The target is a bacterial HD domain-containing protein.

Target sequence: MSSGLSQRFEDALTFTARLHATQTRKGTEIPYIAHLLAVASLVITHGGDQDEAIAGLFHDTIEDQGGRPTWEMIRAQFGERVAAIIDGCTDTDVQLKPPWRERKERYLHHLRAASPSVKLVAAAVCEV

Starting antibody Fv, numbered sequentially along each chain: VH: EVKLQESGAELVKPGASVKLSCKASGYTFTDYAMDWVKQRPGQGLEWIGNIIPRNGKTNYNEKFKNKATLTVDTSSSTAYMQLSSLTSDDSAVYYCARAEILNKGGTLHLIDFWGQGTSVTVSS VL: DIVMTQSQKFMSTSVGDRVSITCKASQNVIPLVSWYQQKPGKSPKPLIYWASQRHTGVPDRFTGSRSGTDFTLTISNVQSEDLADYFCEQYFSTPSTFGAGTKLELK

In silico complex, binder last:
Amino acid sequence: MSSGLSQRFEDALTFTARLHATQTRKGTEIPYIAHLLAVASLVITHGGDQDEAIAGLFHDTIEDQGGRPTWEMIRAQFGERVAAIIDGCTDTDVQLKPPWRERKERYLHHLRAASPSVKLVAAAVCEV
Amino acid sequence: EVKLQESGAELVKPGASVKLSCKASGYTFTDYAMDWVKQRPGQGLEWIGNIIPRNGKTNYNEKFKNKATLTVDTSSSTAYMQLSSLTSDDSAVYYCARAEILNKGGTLHLIDFWGQGTSVTVSS
Amino acid sequence: DIVMTQSQKFMSTSVGDRVSITCKASQNVIPLVSWYQQKPGKSPKPLIYWASQRHTGVPDRFTGSRSGTDFTLTISNVQSEDLADYFCEQYFSTPSTFGAGTKLELK
């Protein structure tokens, strides 16, 4: 069965690995790429398309790495739809770092107004 | 208007050190990295390293790690490169260049503006 | 280090021609490649970033493209002011590296 993934997805894997190369999961020594791969995997297995999987690989870019300039590069290379999904995942009202349950519940409430693609990617983020 | 004003030409003796300056204006100095590039006559360009002014983090080409030291003075919007233990191989034009920061560590950059260059001549 | 190879040291052209300058990366750099123009005695001028994006103020006759690890700068309708050295840069992996340059000359 064809996965529908292409050179764009391969480039995205390579780029996100570069962007997050020295980052670990908060409070651990686990490379952050493990989280991003898990998100992309869940998006794909739940019927997400290539754009949604790519957005999953980049969902923390604005907050964790290069911010706006890096978002503009992603938009230019991977398209407006990918960039919009990433924006939807980072447009949260979470300014604080509350307890895990409360923060996840607040994030899920925000998602009720989001596009289907944002909901899919954000749900995958919550599971991992 | 973005401007990178590099210090003037240097004539130095072998074994000496020199400190080159690059004064930035026309943009928020702490929003961009400052890259440094070497160009020898008839040779290609070599990336020396960069510095992130907001926190002073540096990234060096291993070839230059023991040759060049990058610093900034954010209060004067000025970047510096010190070259130590000069030899004739260090005779070159040295550019500072402003770069977008694509990742937090500054190891991915996008140069969007170049200074005019500083000529360094190491005489024997 | 990633090697950026510009196999053509010199290219001869005439005003009005279309020329293509090539740059090959020794490994995948995704589209993290820029192109620069340098005239004698001047600093480099950015032309193209991210393989295909034109910097502000760069004429439409300059275009960049990528096929795998092969990168191309194309100048359509060459003008006399386009006679210069052109070089590529990868910034995917540290250290960033440059091609040796291609000098565009008038026939």
């Amino acid at each position: 069965m064809s996965s529908g993934l292409s050179q764009r997805f391969e480039d995205a894997l390579t780029f996100t690995a570069r962007l997050h190369a020295t980052q670990t999961r908060k409070g651990t020594e686990i490379p952050y790429i493990a989280h991003l791969l898990a998100v992309a995997s869940l998006v794909i297995t739940h019927g997400g398309d290539q754009d949604e999987a790519i957005a999953g690989l980049f969902h923390d870019t604005i907050e964790d790495q290069g911010g706006r300039p890096t978002w503009e590069m992603i938009r230019a290379q991977f398209g407006e739809r990918v960039a919009a999904i990433i924006d939807g995942c980072t447009d949260t009202d979470v300014q604080l770092k509350p307890p895990w349950r409360e923060r996840k519940e607040r994030y899920l409430h925000h998602l009720r107004a989001a596009s289907p693609s944002v909901k899919l990617v954000a749900a995958a983020v919550c599971e991992v | 208007e973005v401007k990178l004003q590099e210090s003037g030409a240097e004539l130095v003796k072998p074994g000496a050190s020199v400190k080159l300056s690059c004064k930035a204006s026309g943009y928020t100095f702490t929003d961009y990295a400052m890259d440094w590039v070497k160009q020898r006559p008839g040779q290609g360009l070599e990336w020396i390293g960069n510095i992130i002014p907001r926190n002073g983090k540096t990234n060096y080409n291993e070839k230059f790690k023991n040759k060049a030291t990058l610093t900034v003075d954010t209060s004067s919007s000025t970047a510096y490169m010190q070259l130590s233990s000069l030899t004739s191989d260090d005779s070159a034009v040295y550019y500072c260049a402003r770069a977008e920061i694509l990742n937090k560590g500054g190891t991915l950059h996008l140069i969007d503006f170049w200074g005019q260059g500083t000529s360094v001549t190491v005489s024997s | 280090d990633i090697v950026m190879t510009q196999s053509q040291k010199f290219m001869s052209t005439s005003v009005g021609d279309r020329v293509s300058i090539t740059c090959k990366a020794s490994q995948n750099v995704i589209p993290l490649v820029s192109w620069y123009q340098q005239k004698p005695g001047k600093s480099p001028k950015p032309l193209i970033y991210w393989a295909s994006q034109r910097h502000t103020g760069v004429p439409d006759r300059f275009t960049g493209s990528r096929s795998g690890t092969d990168f191309t700068l194309t100048i359509s309708n060459v003008q006399s002011e386009d006679l210069a050295d052109y070089f590529c840069e990868q910034y995917f992996s540290t250290p960033s590296t440059f091609g040796a340059g291609t000098k565009l000359e008038l026939k």

The structures and binding outcomes here are all predictions, with no affinity measurements behind them.

The first candidate combines heavy K57N and G106P with light P31F. Neither heavy residue makes steady contact, while light P31, in CDR-L1, rests against target Q77. Bearing these substitutions, the binder is predicted to bind more strongly, and all three enter the running best. Light F31 now reaches target F15 and F78 as well, and heavy N103 gains a hydrogen bond to the backbone of target R18. An aromatic ring settling against two others is the likeliest explanation, though the changes are not tested separately.

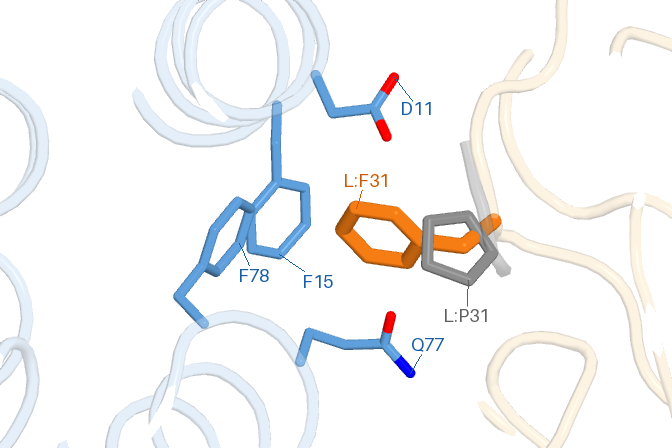
Light P31F near target F15, Q77 and F78, with the old side chain gray, the new one orange and target residues blue. Dashes in these pictures mark polar contacts in a single prediction; the discussion ignores those that don't recur across predictions.

Next come heavy K104E and L108F with light L32V. In CDR-H3, K104 lies against target D64 and Q65, and L108 against target R18 and L19; light L32 touches target F15. The combination is likely a wash, and the running best stands. Heavy E104 and light V32 have no steady contacts, while heavy F108 adds target F15. The larger ring may offset the losses, or the lost contacts may matter little.

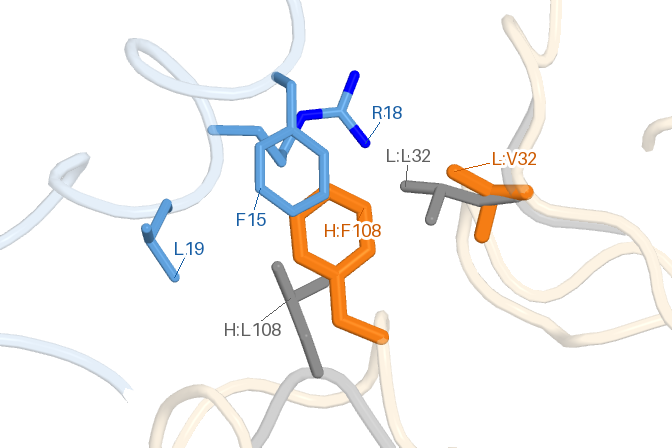
Heavy L108F and light L32V beside target F15, R18 and L19.

Light I30M, F31N and F92D alter three hydrophobic contacts: I30 with target T14 and F15, F31 with its aromatic patch, and F92, in CDR-L3, with target T14 and R18. Carrying these, the binder is probably far weaker than the running best. No reliable bound arrangement emerges. Replacing two rings with small polar groups plausibly removes too much nonpolar surface.

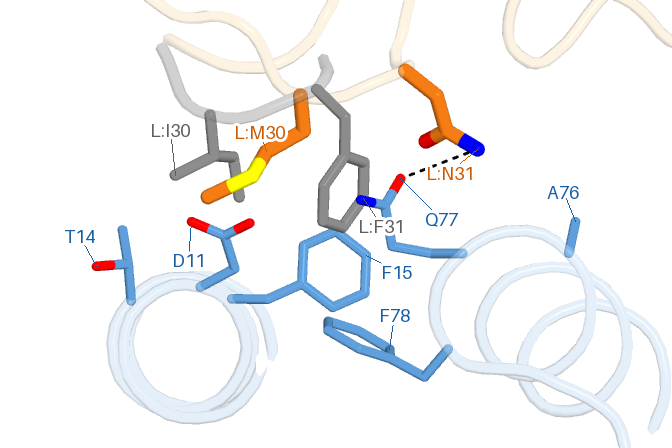
Light F31N and I30M with target T14, F15, Q77 and F78.

Another candidate joins heavy G105A to light L32F, Y49F and F92I. Heavy G105 only grazes target Q65, light Y49 has no steady partner, and light L32 and F92 lie on the target helix carrying T14, F15 and R18. This set is probably looser than the running best. Light I92 keeps the backbone hydrogen bond to target R18 but loses T14. Light F32 still touches target F15, whereas light F31 no longer does, suggesting that the added ring crowds its neighbor.

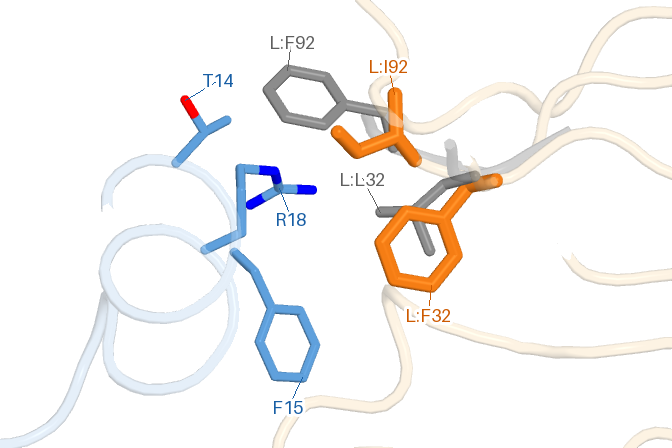
Light F92I and L32F against target T14, F15 and R18.

Heavy E100R and L102K arrive with light F31L. Heavy E100 touches target P69, heavy L102 meets target T70 and M73, and light F31 covers target F15, Q77 and F78. Predicted binding falls sharply, and the complex cannot be modelled with confidence. Two new positive charges or the missing ring could each be responsible.

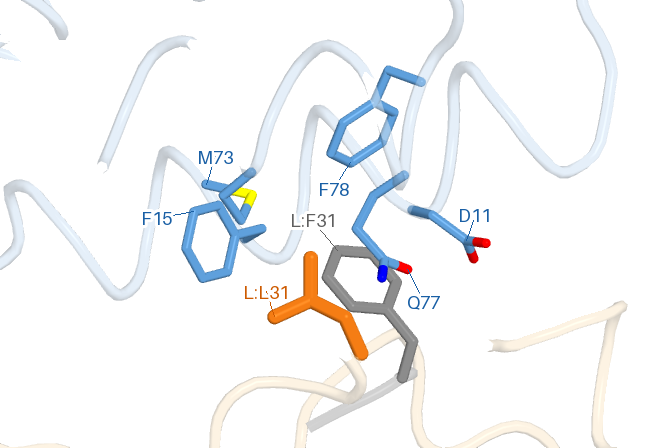
Light F31L among target F15, M73, Q77 and F78.

Light F31V, Y49R and F92W change both contacting phenylalanines and a framework tyrosine with no steady contact. Computationally, this binder compares very unfavorably with the running best. Light W92 keeps the old contacts and adds target F15, but light V31 retains only target Q77. Extra bulk at 92 apparently cannot make up for leaving the aromatic patch, although the new arginine may also contribute.

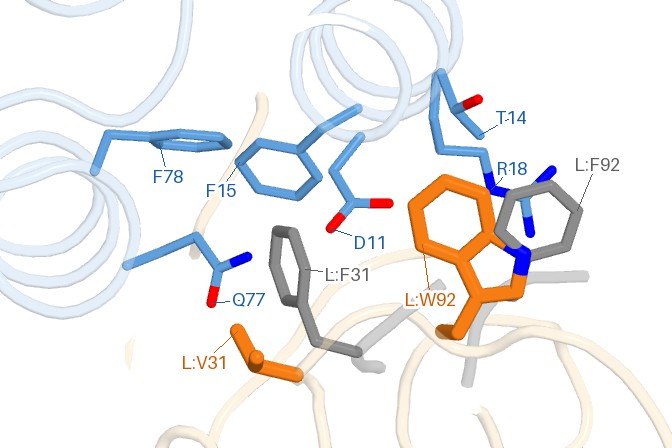
Light F31V and F92W with target T14, F15, R18, Q77 and F78.

The next changes are heavy G105Q, P106Y and L108D, plus light W50Y. The first two sites contribute little contact; heavy L108 covers target R18 and L19, and light W50, in CDR-L2, lies on target M73 and Q77. With these substitutions, the binder is expected to bind less strongly. Its pose shifts, heavy D108 forms a salt bridge with target R18 but leaves L19, and light Y50 keeps its backbone hydrogen bond to target Q77 without packing against it. An exposed ion pair may be poor compensation for hydrophobic burial.

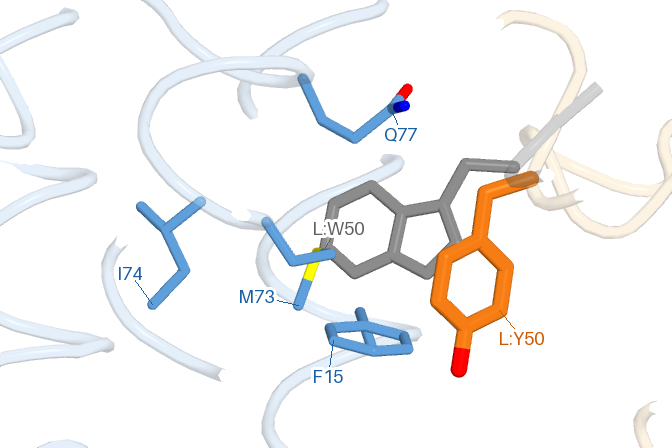
Light W50Y near target F15, M73 and Q77.

Heavy P106N is combined with light L32W, S52T and Q53L. Heavy P106 has no steady partner, while the light residues touch target F15, Q77 (only faintly) and A76, respectively. This is likely a large setback. Light T52 gains a hydrogen bond to target Q77, and light W32 and L53 keep their partners, but heavy E100 and L102 lose target P69, T70 and M73. Those losses also occur in the candidate that ties, so they explain little; the bulky tryptophan is one suspect.

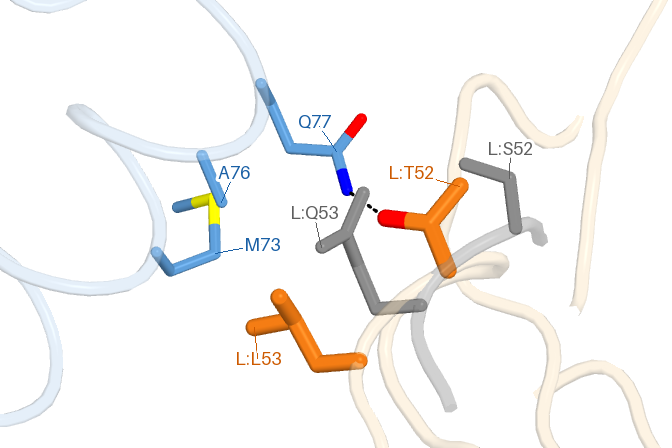
Light Q53L and S52T beside target M73, A76 and Q77.

Now take heavy K104R with light I30F and F31Y. The lysine lies along target D64 and Q65, and the two light residues share target F15. So changed, the binder is probably much weaker than the running best. Heavy R104 hydrogen-bonds to the target backbone from E63 to Q65, and light F30 spreads onto target D11 and Q77. However, light Y31 loses target F15 and F78, and light W50 loses its hydrogen bond to target Q77. The hydroxyl or the neighboring ring may push residue 31 off its patch.

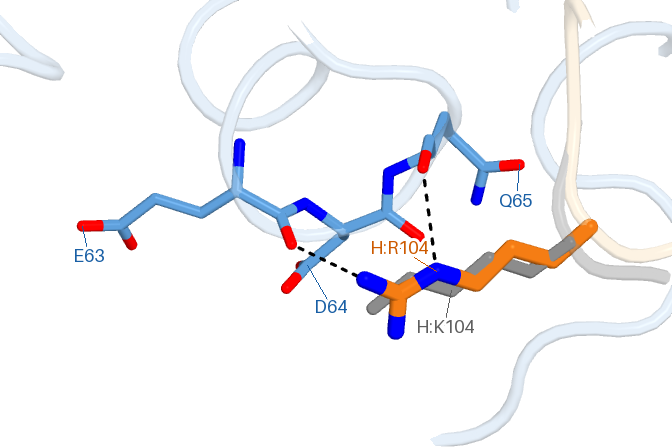
Heavy K104R alongside target E63, D64 and Q65.

Heavy N103K and L108N come with light I30V and L32Y. Heavy N103 hydrogen-bonds to the backbone of target R18 and L19, heavy L108 packs against those residues, and both light residues touch target F15. The set is probably far looser than the running best, and yields no trustworthy pose. Lysine cannot reproduce the short amide's geometry, and asparagine at heavy 108 gives up nonpolar surface, but the blame cannot be apportioned.

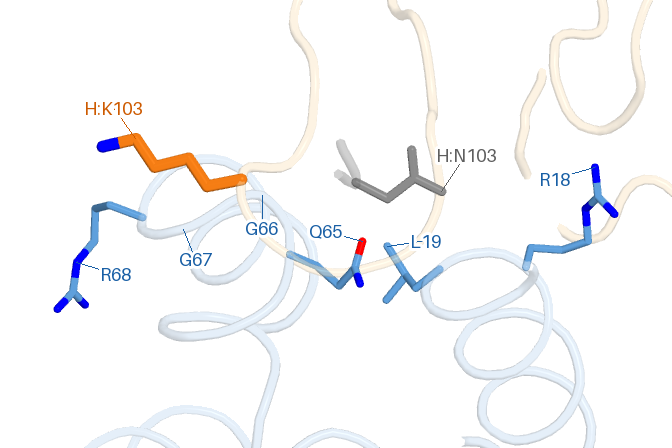
Heavy N103K, overlaid on the earlier design's pose, near target R18, L19 and Q65.

The following candidate carries heavy G105L with light F31Y, L32Y and F92N. The glycine brushes target Q65, and the light residues together cover target T14, F15, R18, Q77 and F78. Binding is predicted to be greatly reduced, again without a dependable model of the complex. Losing both phenylalanines while enlarging light 32 probably disrupts the hydrophobic center of the interface.

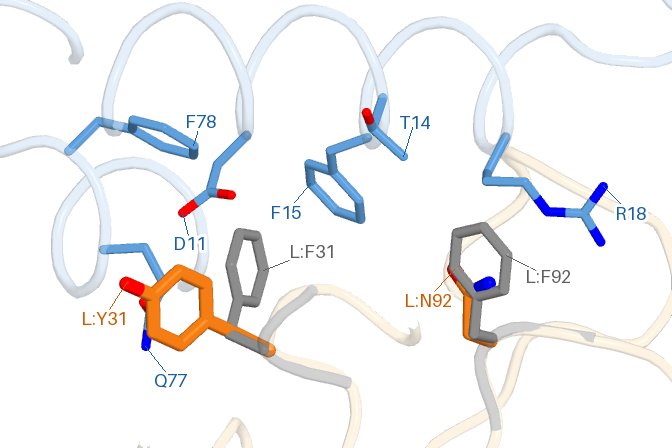
Light F31Y and F92N, overlaid on the earlier design's pose, with target T14, F15, R18 and F78.

Heavy L102Q and K104N are paired with light S93T. Heavy L102 meets target T70 and M73, heavy K104 meets target D64 and Q65, and light S93 skims target R18. In the calculation, this binder compares unfavorably with the running best. All three new residues make only glancing contact, and heavy N103 stops packing against target Q65. The CDR-H3 loop seems to sit less snugly, with nothing gained in return.

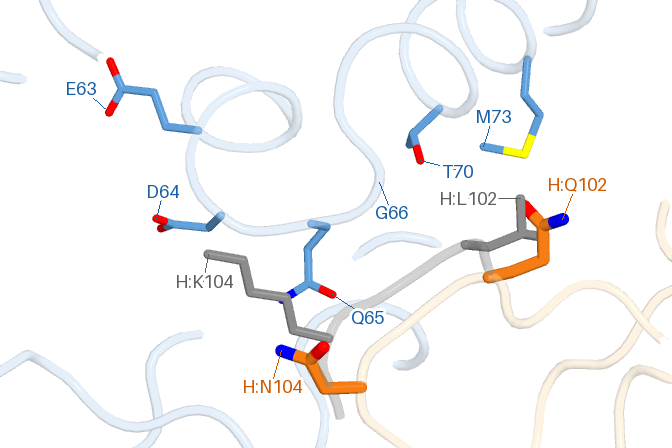
Heavy L102Q and K104N near target D64, Q65, T70 and M73.

Heavy G105S and H109R accompany light I30V and L32T. Heavy G105 is marginal to the interface and H109 has no steady contact; light I30 touches target T14 and F15, and light L32 touches target F15. With these substitutions, the binder is predicted to bind more strongly, and all four join the running best. Light V30 now meets target D11 and T14, light T32 keeps target F15, and the new heavy residues make little or no contact. Heavy L102 loses target T70 and M73, so the contacts offer no clear explanation. Smaller neighbors may let light F31 settle better, though V30 also appears in a much poorer candidate.

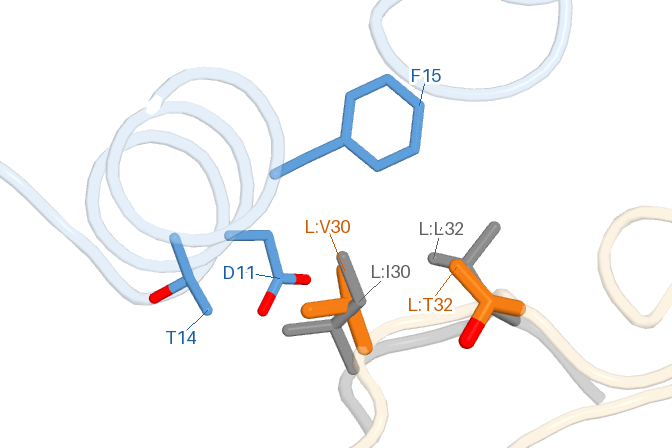
Light I30V and L32T against target D11, T14 and F15.

On this new background come heavy E100D and N103D with light F92L. Heavy E100 grazes target P69, heavy N103 hydrogen-bonds to target L19 and Q65, and light F92 lies on target T14 and R18. These changes are likely a setback and are not kept. Heavy D100 gains a salt bridge with target R68, but heavy D103 loses both hydrogen bonds, heavy T107 loses its bond to target R18, and light L92 leaves target T14. Aspartate cannot donate to a backbone carbonyl as asparagine can, which may account for part of the loss.

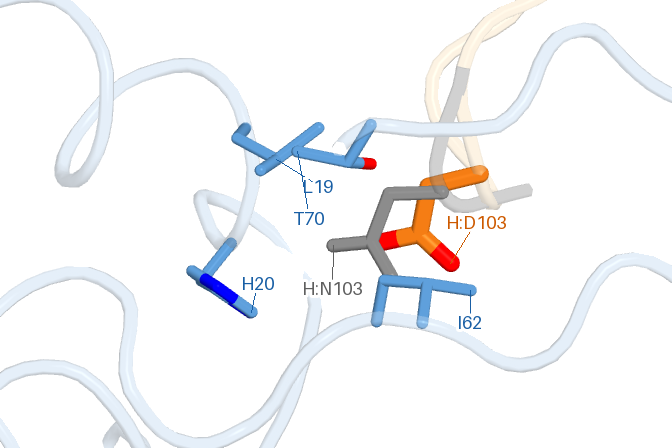
Heavy N103D, with the old binder overlaid on the new pose, near target L19, H20 and I62.

The best design overall carries heavy K57N, G105S, G106P and H109R with light I30V, P31F and L32T. It is predicted to bind far better than the start, with moderate confidence in the modelled interface.

Its sequence is: VH: EVKLQESGAELVKPGASVKLSCKASGYTFTDYAMDWVKQRPGQGLEWIGNIIPRNGNTNYNEKFKNKATLTVDTSSSTAYMQLSSLTSDDSAVYYCARAEILNKSPTLRLIDFWGQGTSVTVSS VL: DIVMTQSQKFMSTSVGDRVSITCKASQNVVFTVSWYQQKPGKSPKPLIYWASQRHTGVPDRFTGSRSGTDFTLTISNVQSEDLADYFCEQYFSTPSTFGAGTKLELK

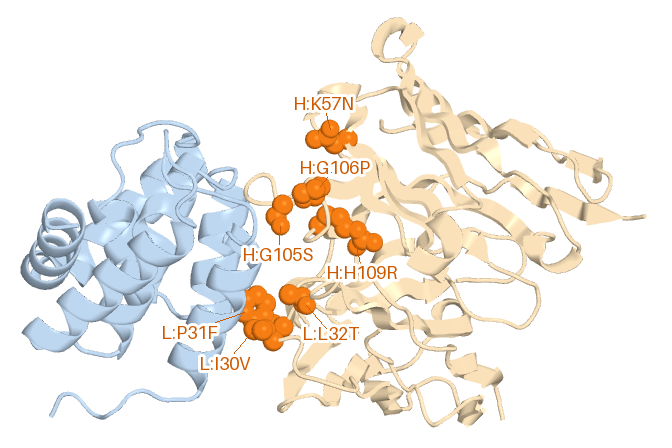
The final complex, target pale blue and binder pale orange, with side chains that differ from the start as orange spheres.

For this target, the predictions favor hydrophobic cover over two helical surfaces, one bearing T14, F15, R18 and L19, the other M73, Q77 and F78. They favor phenylalanine at light 31 and 92, tryptophan at light 50, and leucine or perhaps phenylalanine at heavy 108, with leucine at heavy 102 and modest side chains at light 30 and 32. Around this center, heavy N103 and T107 supply hydrogen bonds, and light R66 pairs with target D11.

The predictions disfavor aromatics at light 32, polar residues at heavy 102 or 108, charges at heavy 103, and any tested replacement of the two phenylalanines, even tyrosine at light 31. New salt bridges do not rescue candidates that give up packing. Since every candidate bundles several changes, these preferences remain inferences from recurring patterns.